The surface that this minibinder covered on the DUF1653 domain-containing protein from Candidatus Kaiserbacteria was a patch of strands flanked by short helices and loops. Aromatic and small nonpolar side chains lined it, with charged ones around the rim.

Target sequence: MIETLRENPKEVFKKGDLVKFKEGIDLTAFGSEFQAATAYRVLHFEHHDDEGGDAVWIGPNDMSPQDVEDFQPELAVELRQEKYKRVFPVATAHLRKVLN

Starting binder, 87 residues: SEKLLEELLKVAKELILEFKDKDDPQEFGKVARERLKKVIPSQLMINIIIQKTIKFLEKFRASRGGISIDEIMEEAREVFEKALALQ

In silico complex, binder last:
């Protein structure tokens, strides 16, 4: 058996989960949108069968439950609705769930 | 790679110039996805590049000629380079 690099254990992410960036991730590569100590809300999970892998759209953890429920990626990208201005896609590999 | 970065910057520059006077976010998103999927096989990266390009388009418009397209693209280069490094 050819032993490729082991895939990290996948965390299962779903709408409403609270997440933080894993320790050691260089957040300057994400720009100024993110902070290491801050928890973010998962608004949408995307499974991708491509080289980029799975992603989640995350936003501020103080968004209303209705805004979280209603979110679709189009609202942040194509429609550019103001309430979703701070919602961005991030690879699941960079994130961990907050245990609560 | 350097070649991928240059292709992305070319697509972004074309989009910014094409849409600098055309305020149509849905058409922008449609056209951007169509062009970027020919360059990048990652849907995550496509979404990241689109959001970054929108920010530069808005900055270019807001400057009202005060910032040249070349200055915008020099700034974008660093941003796109960092985005690609995360992959």
């Amino acid at each position: 058996m050819i032993e490729t690099l082991r895939e990290n254990p996948k965390e299962v992410f779903k709408k409403g989960d609270l997440v933080k960036f894993k320790e050691g991730i260089d957040l300057t590569a994400f720009g100024s949108e993110f902070q290491a100590a801050t928890a973010y809300r998962v608004l949408h999970f995307e499974h991708h069968d491509d080289e980029g892998g799975d992603a989640v759209w995350i936003g501020p953890n103080d968004m209303s439950p209705q805004d979280v429920e209603d979110f679709q990626p189009e609202l942040a990208v194509e429609l550019r609705q103001e309430k979703y201005k701070r919602v961005f896609p991030v690879a699941t590999a960079h994130l961990r769930k907050v245990l609560n | 790679s350097e070649k991928l970065l240059e292709e992305l910057l070319k697509v972004a520059k074309e989009l910014i110039l094409e849409f600098k006077d055309k305020d149509d976010p849905q058409e922008f998103g449609k056209v951007a996805r169509e062009r970027l999927k020919k360059v990048i096989p990652s849907q995550l990266m496509i979404n990241i590049i689109i959001q970054k390009t929108i920010k530069f388009l808005e900055k270019f418009r807001a400057s009202r000629g005060g910032i040249s397209i070349d200055e915008i693209m020099e700034e974008a280069r660093e941003v796109f380079e960092k985005a690609l490094a995360l992959q």

All structures and outcomes here came from computing and comparing interfaces, and none was measured. Mutated positions always belong to the binder, and the residues they touch to the target.

The first mutant combined Q51->F and K82->S. Q51, in binder helix 3, lay against target V77 and F88 and hydrogen-bonded to the V87 backbone, while K82, in helix 4, touched A29. The mutant was predicted to be a weaker binder than the starting design. S82 still reached A29, but F51 kept only F88, so the ring may have fitted too poorly to repay the lost hydrogen bond.

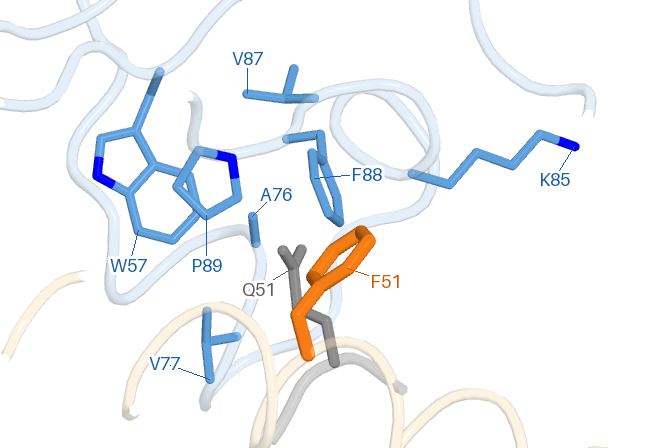
Q51->F near target V77, V87 and F88, with the old side chain gray, the new one orange and target residues blue. In every panel, a dashed line is a polar contact in that particular model; only those that persist from model to model count as bonds in the text.

E58->T and L86->E replaced a salt bridge partner of target R80 and a helix 4 leucine resting on A29 and F30. Predicted binding was greatly reduced. The binder could not be placed reliably, though a charge on that nonpolar patch and the removal of an ion pair were both plausible costs.

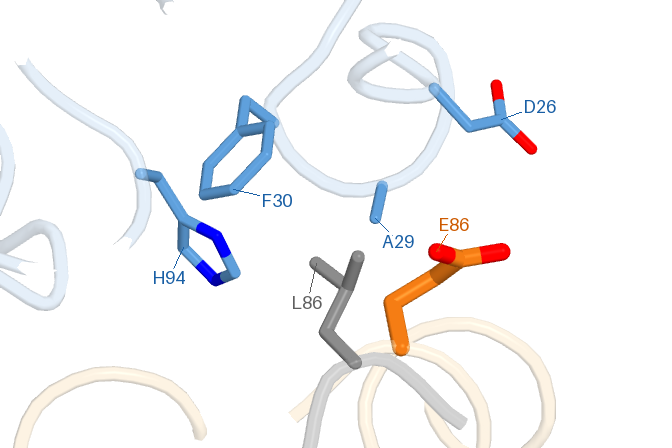
L86->E near target A29, F30 and H94.

Q51->N shortened the glutamine beside target V77 and F88, and K55->R changed the lysine paired with E33. The model suggested that these hindered recognition. N51 only grazed F88 and R55 found no lasting partner. Asparagine was probably too short to cover the site.

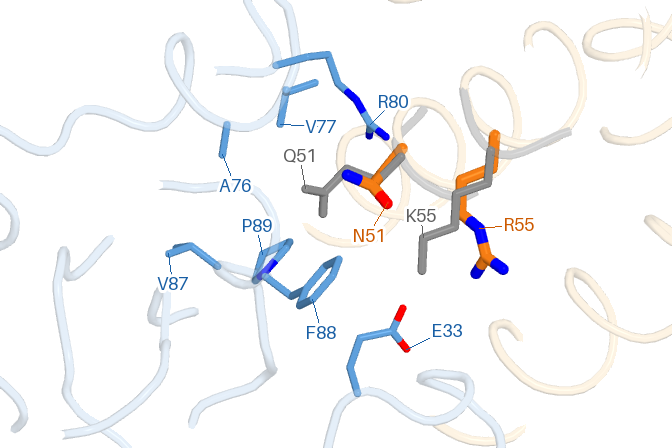
Q51->N and K55->R near target E33, V77, V87 and F88.

L44->A came with K55->R, altering the helix 3 leucine nestled among target A55, P89, V90 and A91 as well as the E33 partner. Binding was expected to fall steeply. No dependable binding arrangement emerged, perhaps because alanine left the leucine's pocket largely empty.

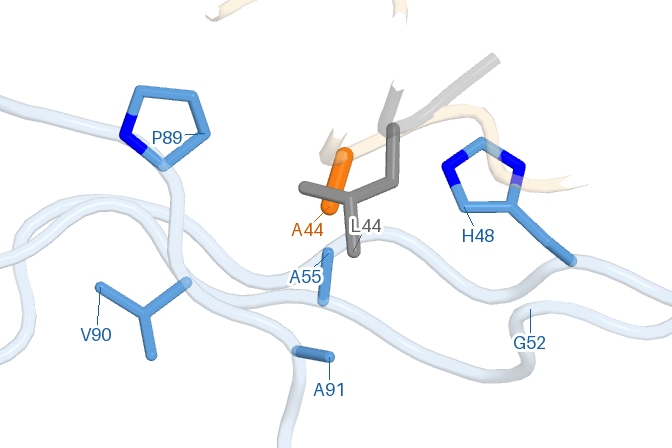
L44->A near target A55, P89, V90 and A91.

P41->V changed a loop proline that brushed target D50 and E51, and E58->F removed the charge facing R80. This form was predicted to grip far less tightly. V41 remained peripheral and F58 met L79, but the binder shifted. Its R33 lost E78, L44 lost A55 and Q51 lost V77, so the new contact seemingly came at the expense of the overall fit.

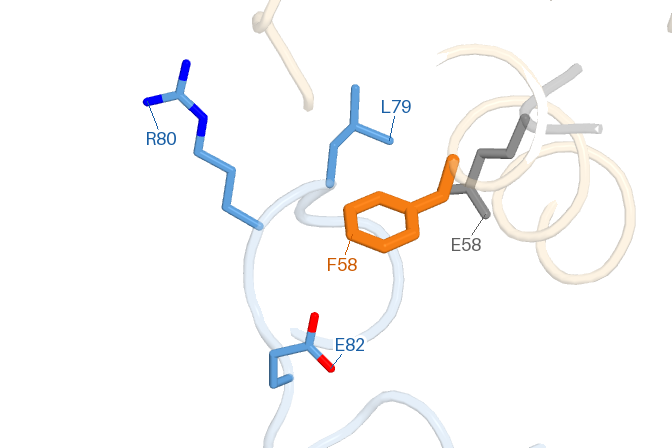
E58->F near target L79 and R80.

S42->D and L86->G altered a loop serine skimming target D50 and G52, and the leucine on A29 and F30. Computed affinity decreased sharply. D42 put like charge beside D50, G86 hardly reached A29 and H94, and binder L44 slipped off A55. Repulsion and lost nonpolar cover could both have contributed.

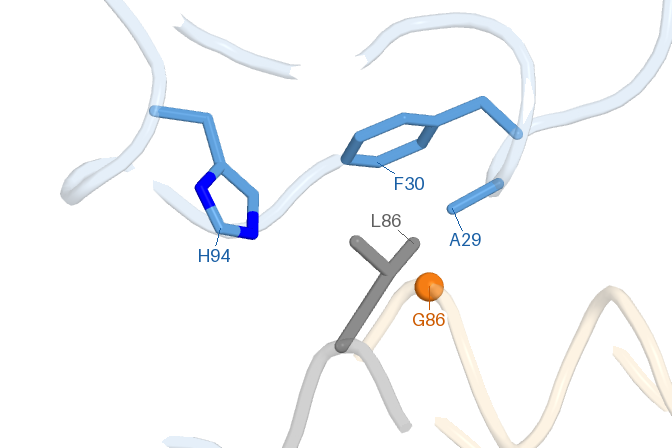
L86->G near target A29, F30 and H94.

L44->R and E58->K put positive charges in place of the pocket leucine and the partner of target R80. The mutant was modelled as a much weaker binder, and its position on the target was uncertain. Burying arginine and setting lysine near R80 were both likely to be unfavorable.

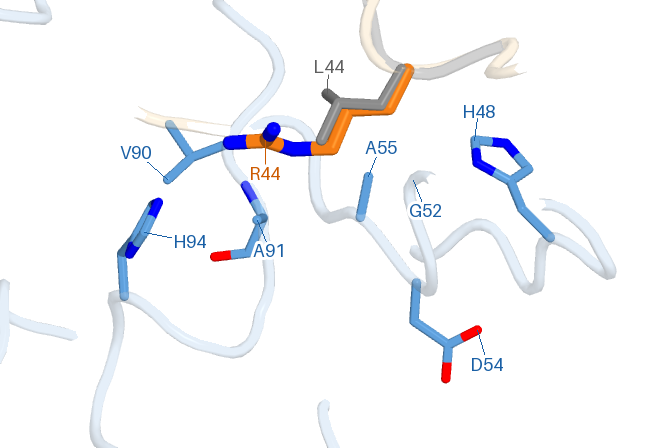
L44->R, laid onto the earlier design's pose, near target A55, V90 and A91.

G29->R and Q43->W enlarged a helix 2 glycine just within reach of target E78 and a helix 3 glutamine that touched H48 and hydrogen-bonded to the D50 backbone. Predicted binding dropped heavily. R29 met V77, while W43 spread over E46, H48, A55 and W57 and hydrogen-bonded to H48. However, binder R33 lost E78, Q51 lost V77 and I54 lost R80, suggesting that the bulk pried other parts away.

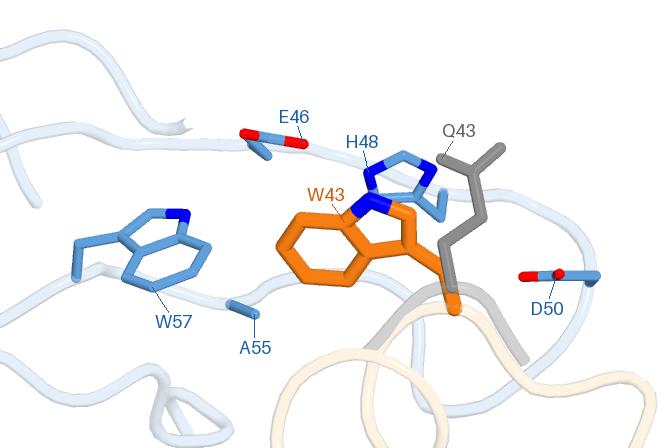
Q43->W near target E46, H48, A55 and W57.

P25->K replaced a helix 2 proline lying on target R80, and L44->T trimmed the pocket leucine. The model suggested poorer recognition. K25 touched L79 and R80 but brought like charges together, and T44 retained only A55. Threonine appeared too small to span the pocket.

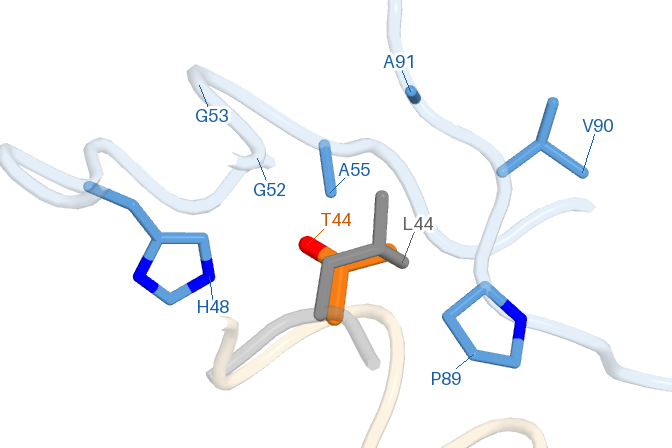
L44->T near target A55, P89, V90 and A91.

P25->L and G29->Y changed the proline on target R80 and the glycine near E78. The model expected a large fall in binding. L25 touched E78 and R80, and Y29 covered V77 and E78, while binder R33 lost its salt bridge and I50 left V77. Helix 2 may have had little room for larger side chains.

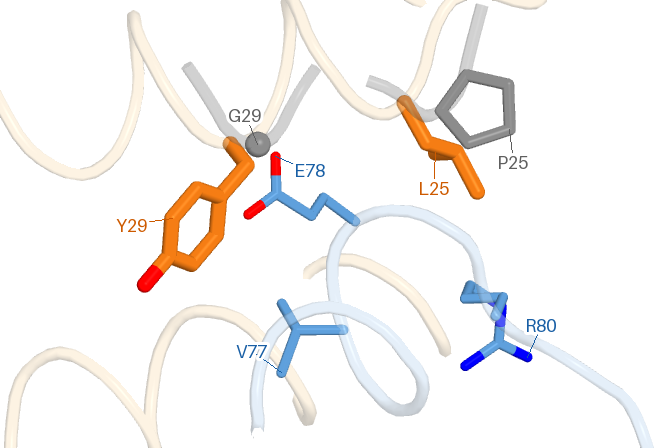
P25->L and G29->Y near target V77, E78 and R80.

Q51->I and K55->N replaced the glutamine bonded to the target V87 backbone and the lysine paired with E33. This form was predicted to grip more tightly and became the running best. I51 contacted W57, V77, F88 and P89, while N55 had no stable partner. A branched aliphatic side chain probably suited this nonpolar hollow better than phenylalanine or asparagine had, although its effect was not isolated.

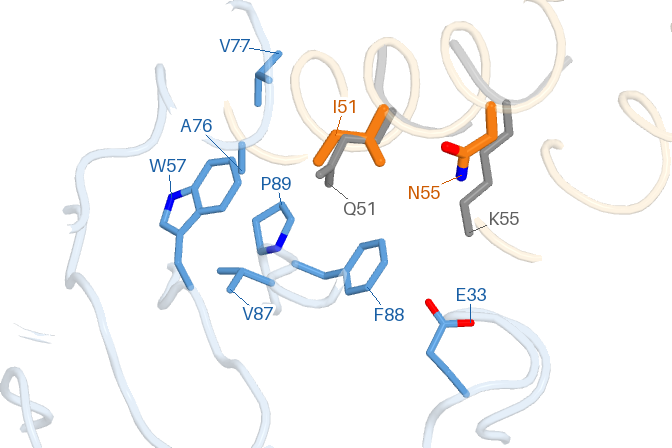
Q51->I and K55->N near target E33, W57, V77, F88 and P89.

I48->Q and I54->F changed helix 3 isoleucines, the first grazing target P89 and the second lying against R80. Computed affinity increased, and both mutations were carried forward. Q48 settled on F88 and hydrogen-bonded to the P89 backbone, while F54 stayed on R80. Binder P25 also met R80, Q26 made a backbone hydrogen bond with E78, and L86 reached I25. The amide's bond and a ring against arginine could each have helped.

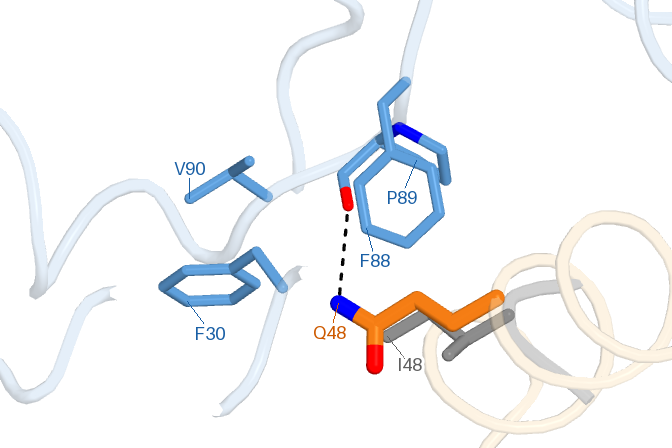
I48->Q near target F88 and P89.

G29->N and L44->Y revisited the glycine near target E78 and the pocket leucine. The mutant was predicted to bind much more weakly than the running best. N29 hydrogen-bonded to E78 and binder Q48 gained F30, but R33 lost E78 and I50 lost V77. Y44 touched G52, A55 and A91 without P89 or V90, as if too large to seat properly.

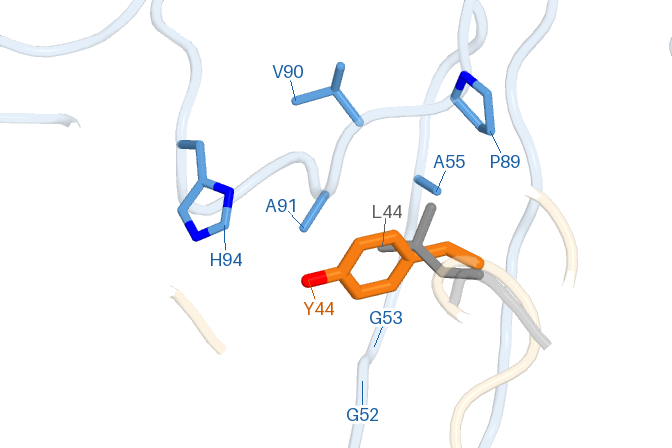
L44->Y near target G52, A55, P89, V90 and A91.

N47->D and K52->A altered helix 3 at an asparagine on target W57 and a lysine that lay on F30 and F88 and hydrogen-bonded to the F30 backbone. Predicted binding was essentially unchanged, and neither was kept. D47 held W57 despite nearing the like charge of E46, and A52 made no lasting contact. Binder K82 traded a hydrogen bond to T28 for a salt bridge with D26, binder E78 reached T28, and L86 left I25. These gains and losses may have cancelled.

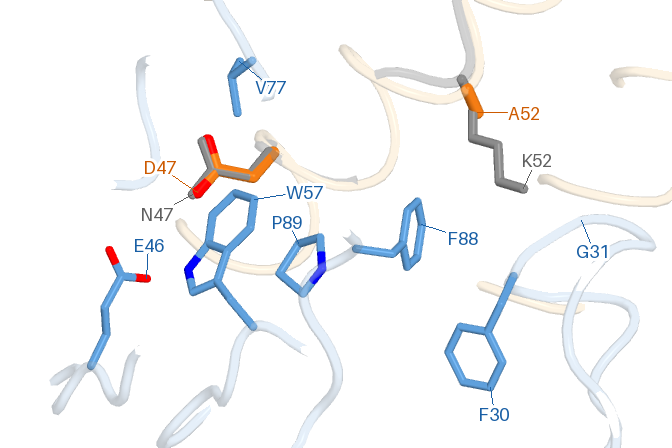
N47->D and K52->A near target F30, E46, W57 and F88.

Q26->K changed a helix 2 glutamine that touched target L79 and was backbone-bonded to E78, and K52->F replaced the lysine on F30 and F88. The model suggested enhanced recognition, making this the running best. K26 lay against E78, and F52 against both target phenylalanines, where aromatic packing plausibly outweighed the lost hydrogen bond. Binder P25 moved from R80 to V77 and E78, and F54 gained V77, while I50 lost it and R33 lost its salt bridge.

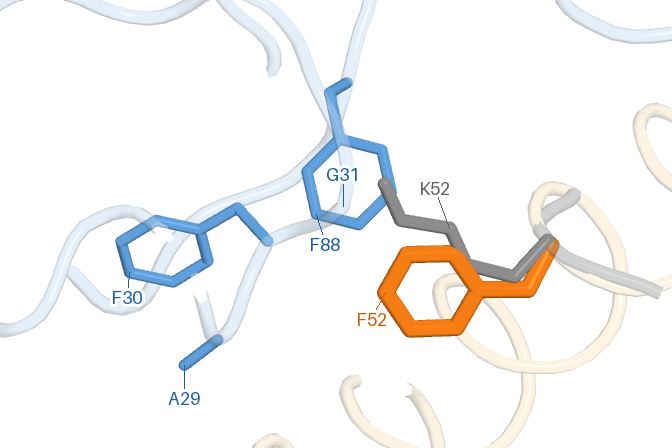
K52->F near target F30 and F88.

P25->L and K82->V replaced the proline now on target V77 and E78, and the lysine that touched T28 and A29 and hydrogen-bonded to T28. Binding was expected to fall. L25 had no consistent contact, and V82 touched D26, T28 and A29 without the hydrogen bond. Binder K26 lost E78 and F54 lost V77. Recovered contacts from R33 to E78 and from I50 and I51 to V77 apparently did not compensate.

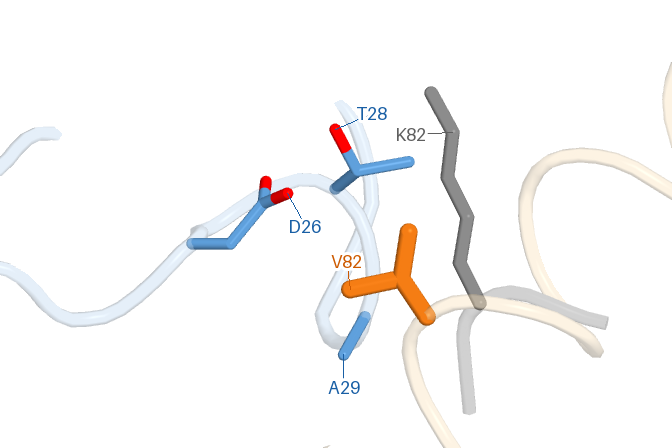
K82->V near target D26, T28 and A29.

N55->K and E58->R changed an asparagine by then hydrogen-bonded to target R80 and a glutamate that only brushed Q81. This form was predicted to grip less tightly. K55 regained the E33 salt bridge, but R58 sat near R80, and binder P25 and K26 shifted toward R80 and L79. Repulsion and the lost hydrogen bond were likely costs.

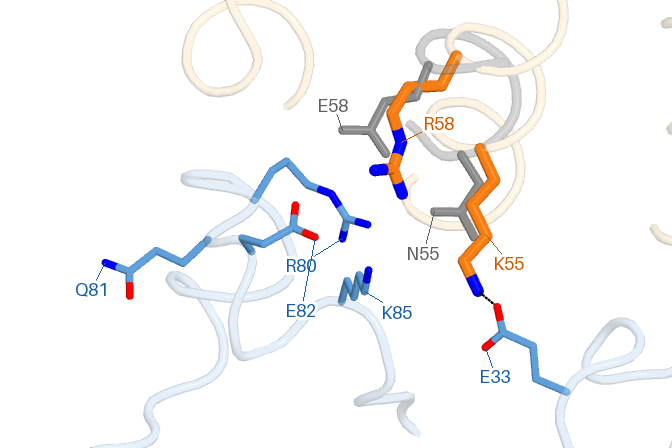
N55->K and E58->R near target E33, R80 and Q81.

F54->L and L86->M exchanged the ring on target V77 and R80 and the leucine on A29, F30 and H94. Computed affinity roughly matched the running best, which stayed in place. Both new residues kept those contacts, M86 added D26, and binder I51 reached A76. Either site seemed to accept another sizeable nonpolar side chain.

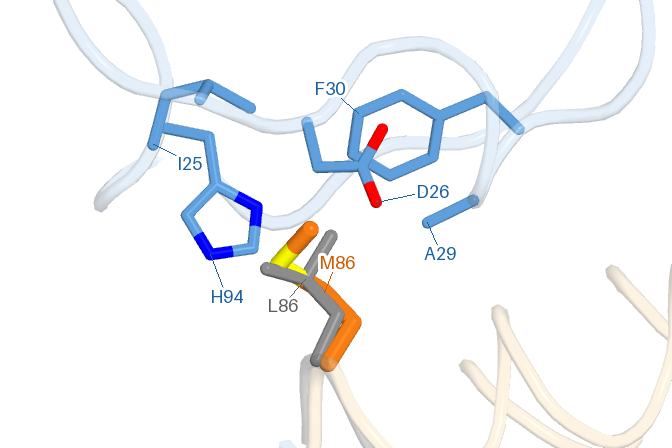
L86->M near target D26, A29, F30 and H94.

The best design overall carried Q26->K, I48->Q, Q51->I, K52->F, I54->F and K55->N. It was predicted to bind far better than the start, with a confidently modelled interface.

Final sequence: SEKLLEELLKVAKELILEFKDKDDPKEFGKVARERLKKVIPSQLMINQIIIFTFNFLEKFRASRGGISIDEIMEEAREVFEKALALQ

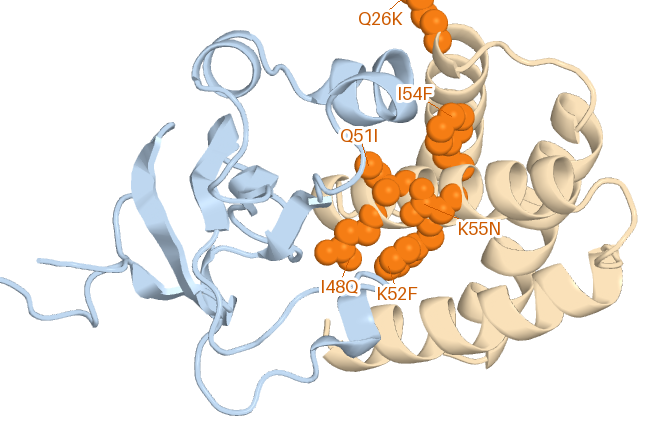
The whole final complex, with the target pale blue, the binder pale orange and side chains that differ from the start as orange spheres.

Although mutations always came in pairs, the predictions favored a consistent nonpolar core on binder helix 3. It comprised leucine at 44 in the target's A55, P89, V90 and A91 pocket, isoleucine at 51 against W57 and F88, phenylalanine at 52 against F30 and F88, and phenylalanine or leucine at 54 against V77 and R80. Helix 4 added leucine or methionine at 86 over A29 and F30. Around this core, the favored design had hydrogen bonds from binder Q43 and Q48 to the target backbone, from N55 to R80 and from K82 to T28. The starting salt bridges to E33 and E78 appeared dispensable.

The predictions disfavored mutants that replaced binder L44, P25 or E58, added a side chain at G29, or put glycine or glutamate at 86. They also argued against positive charge at 25 or 58 beside target R80, and against bulky additions that gained local contacts while displacing the rest of the binder.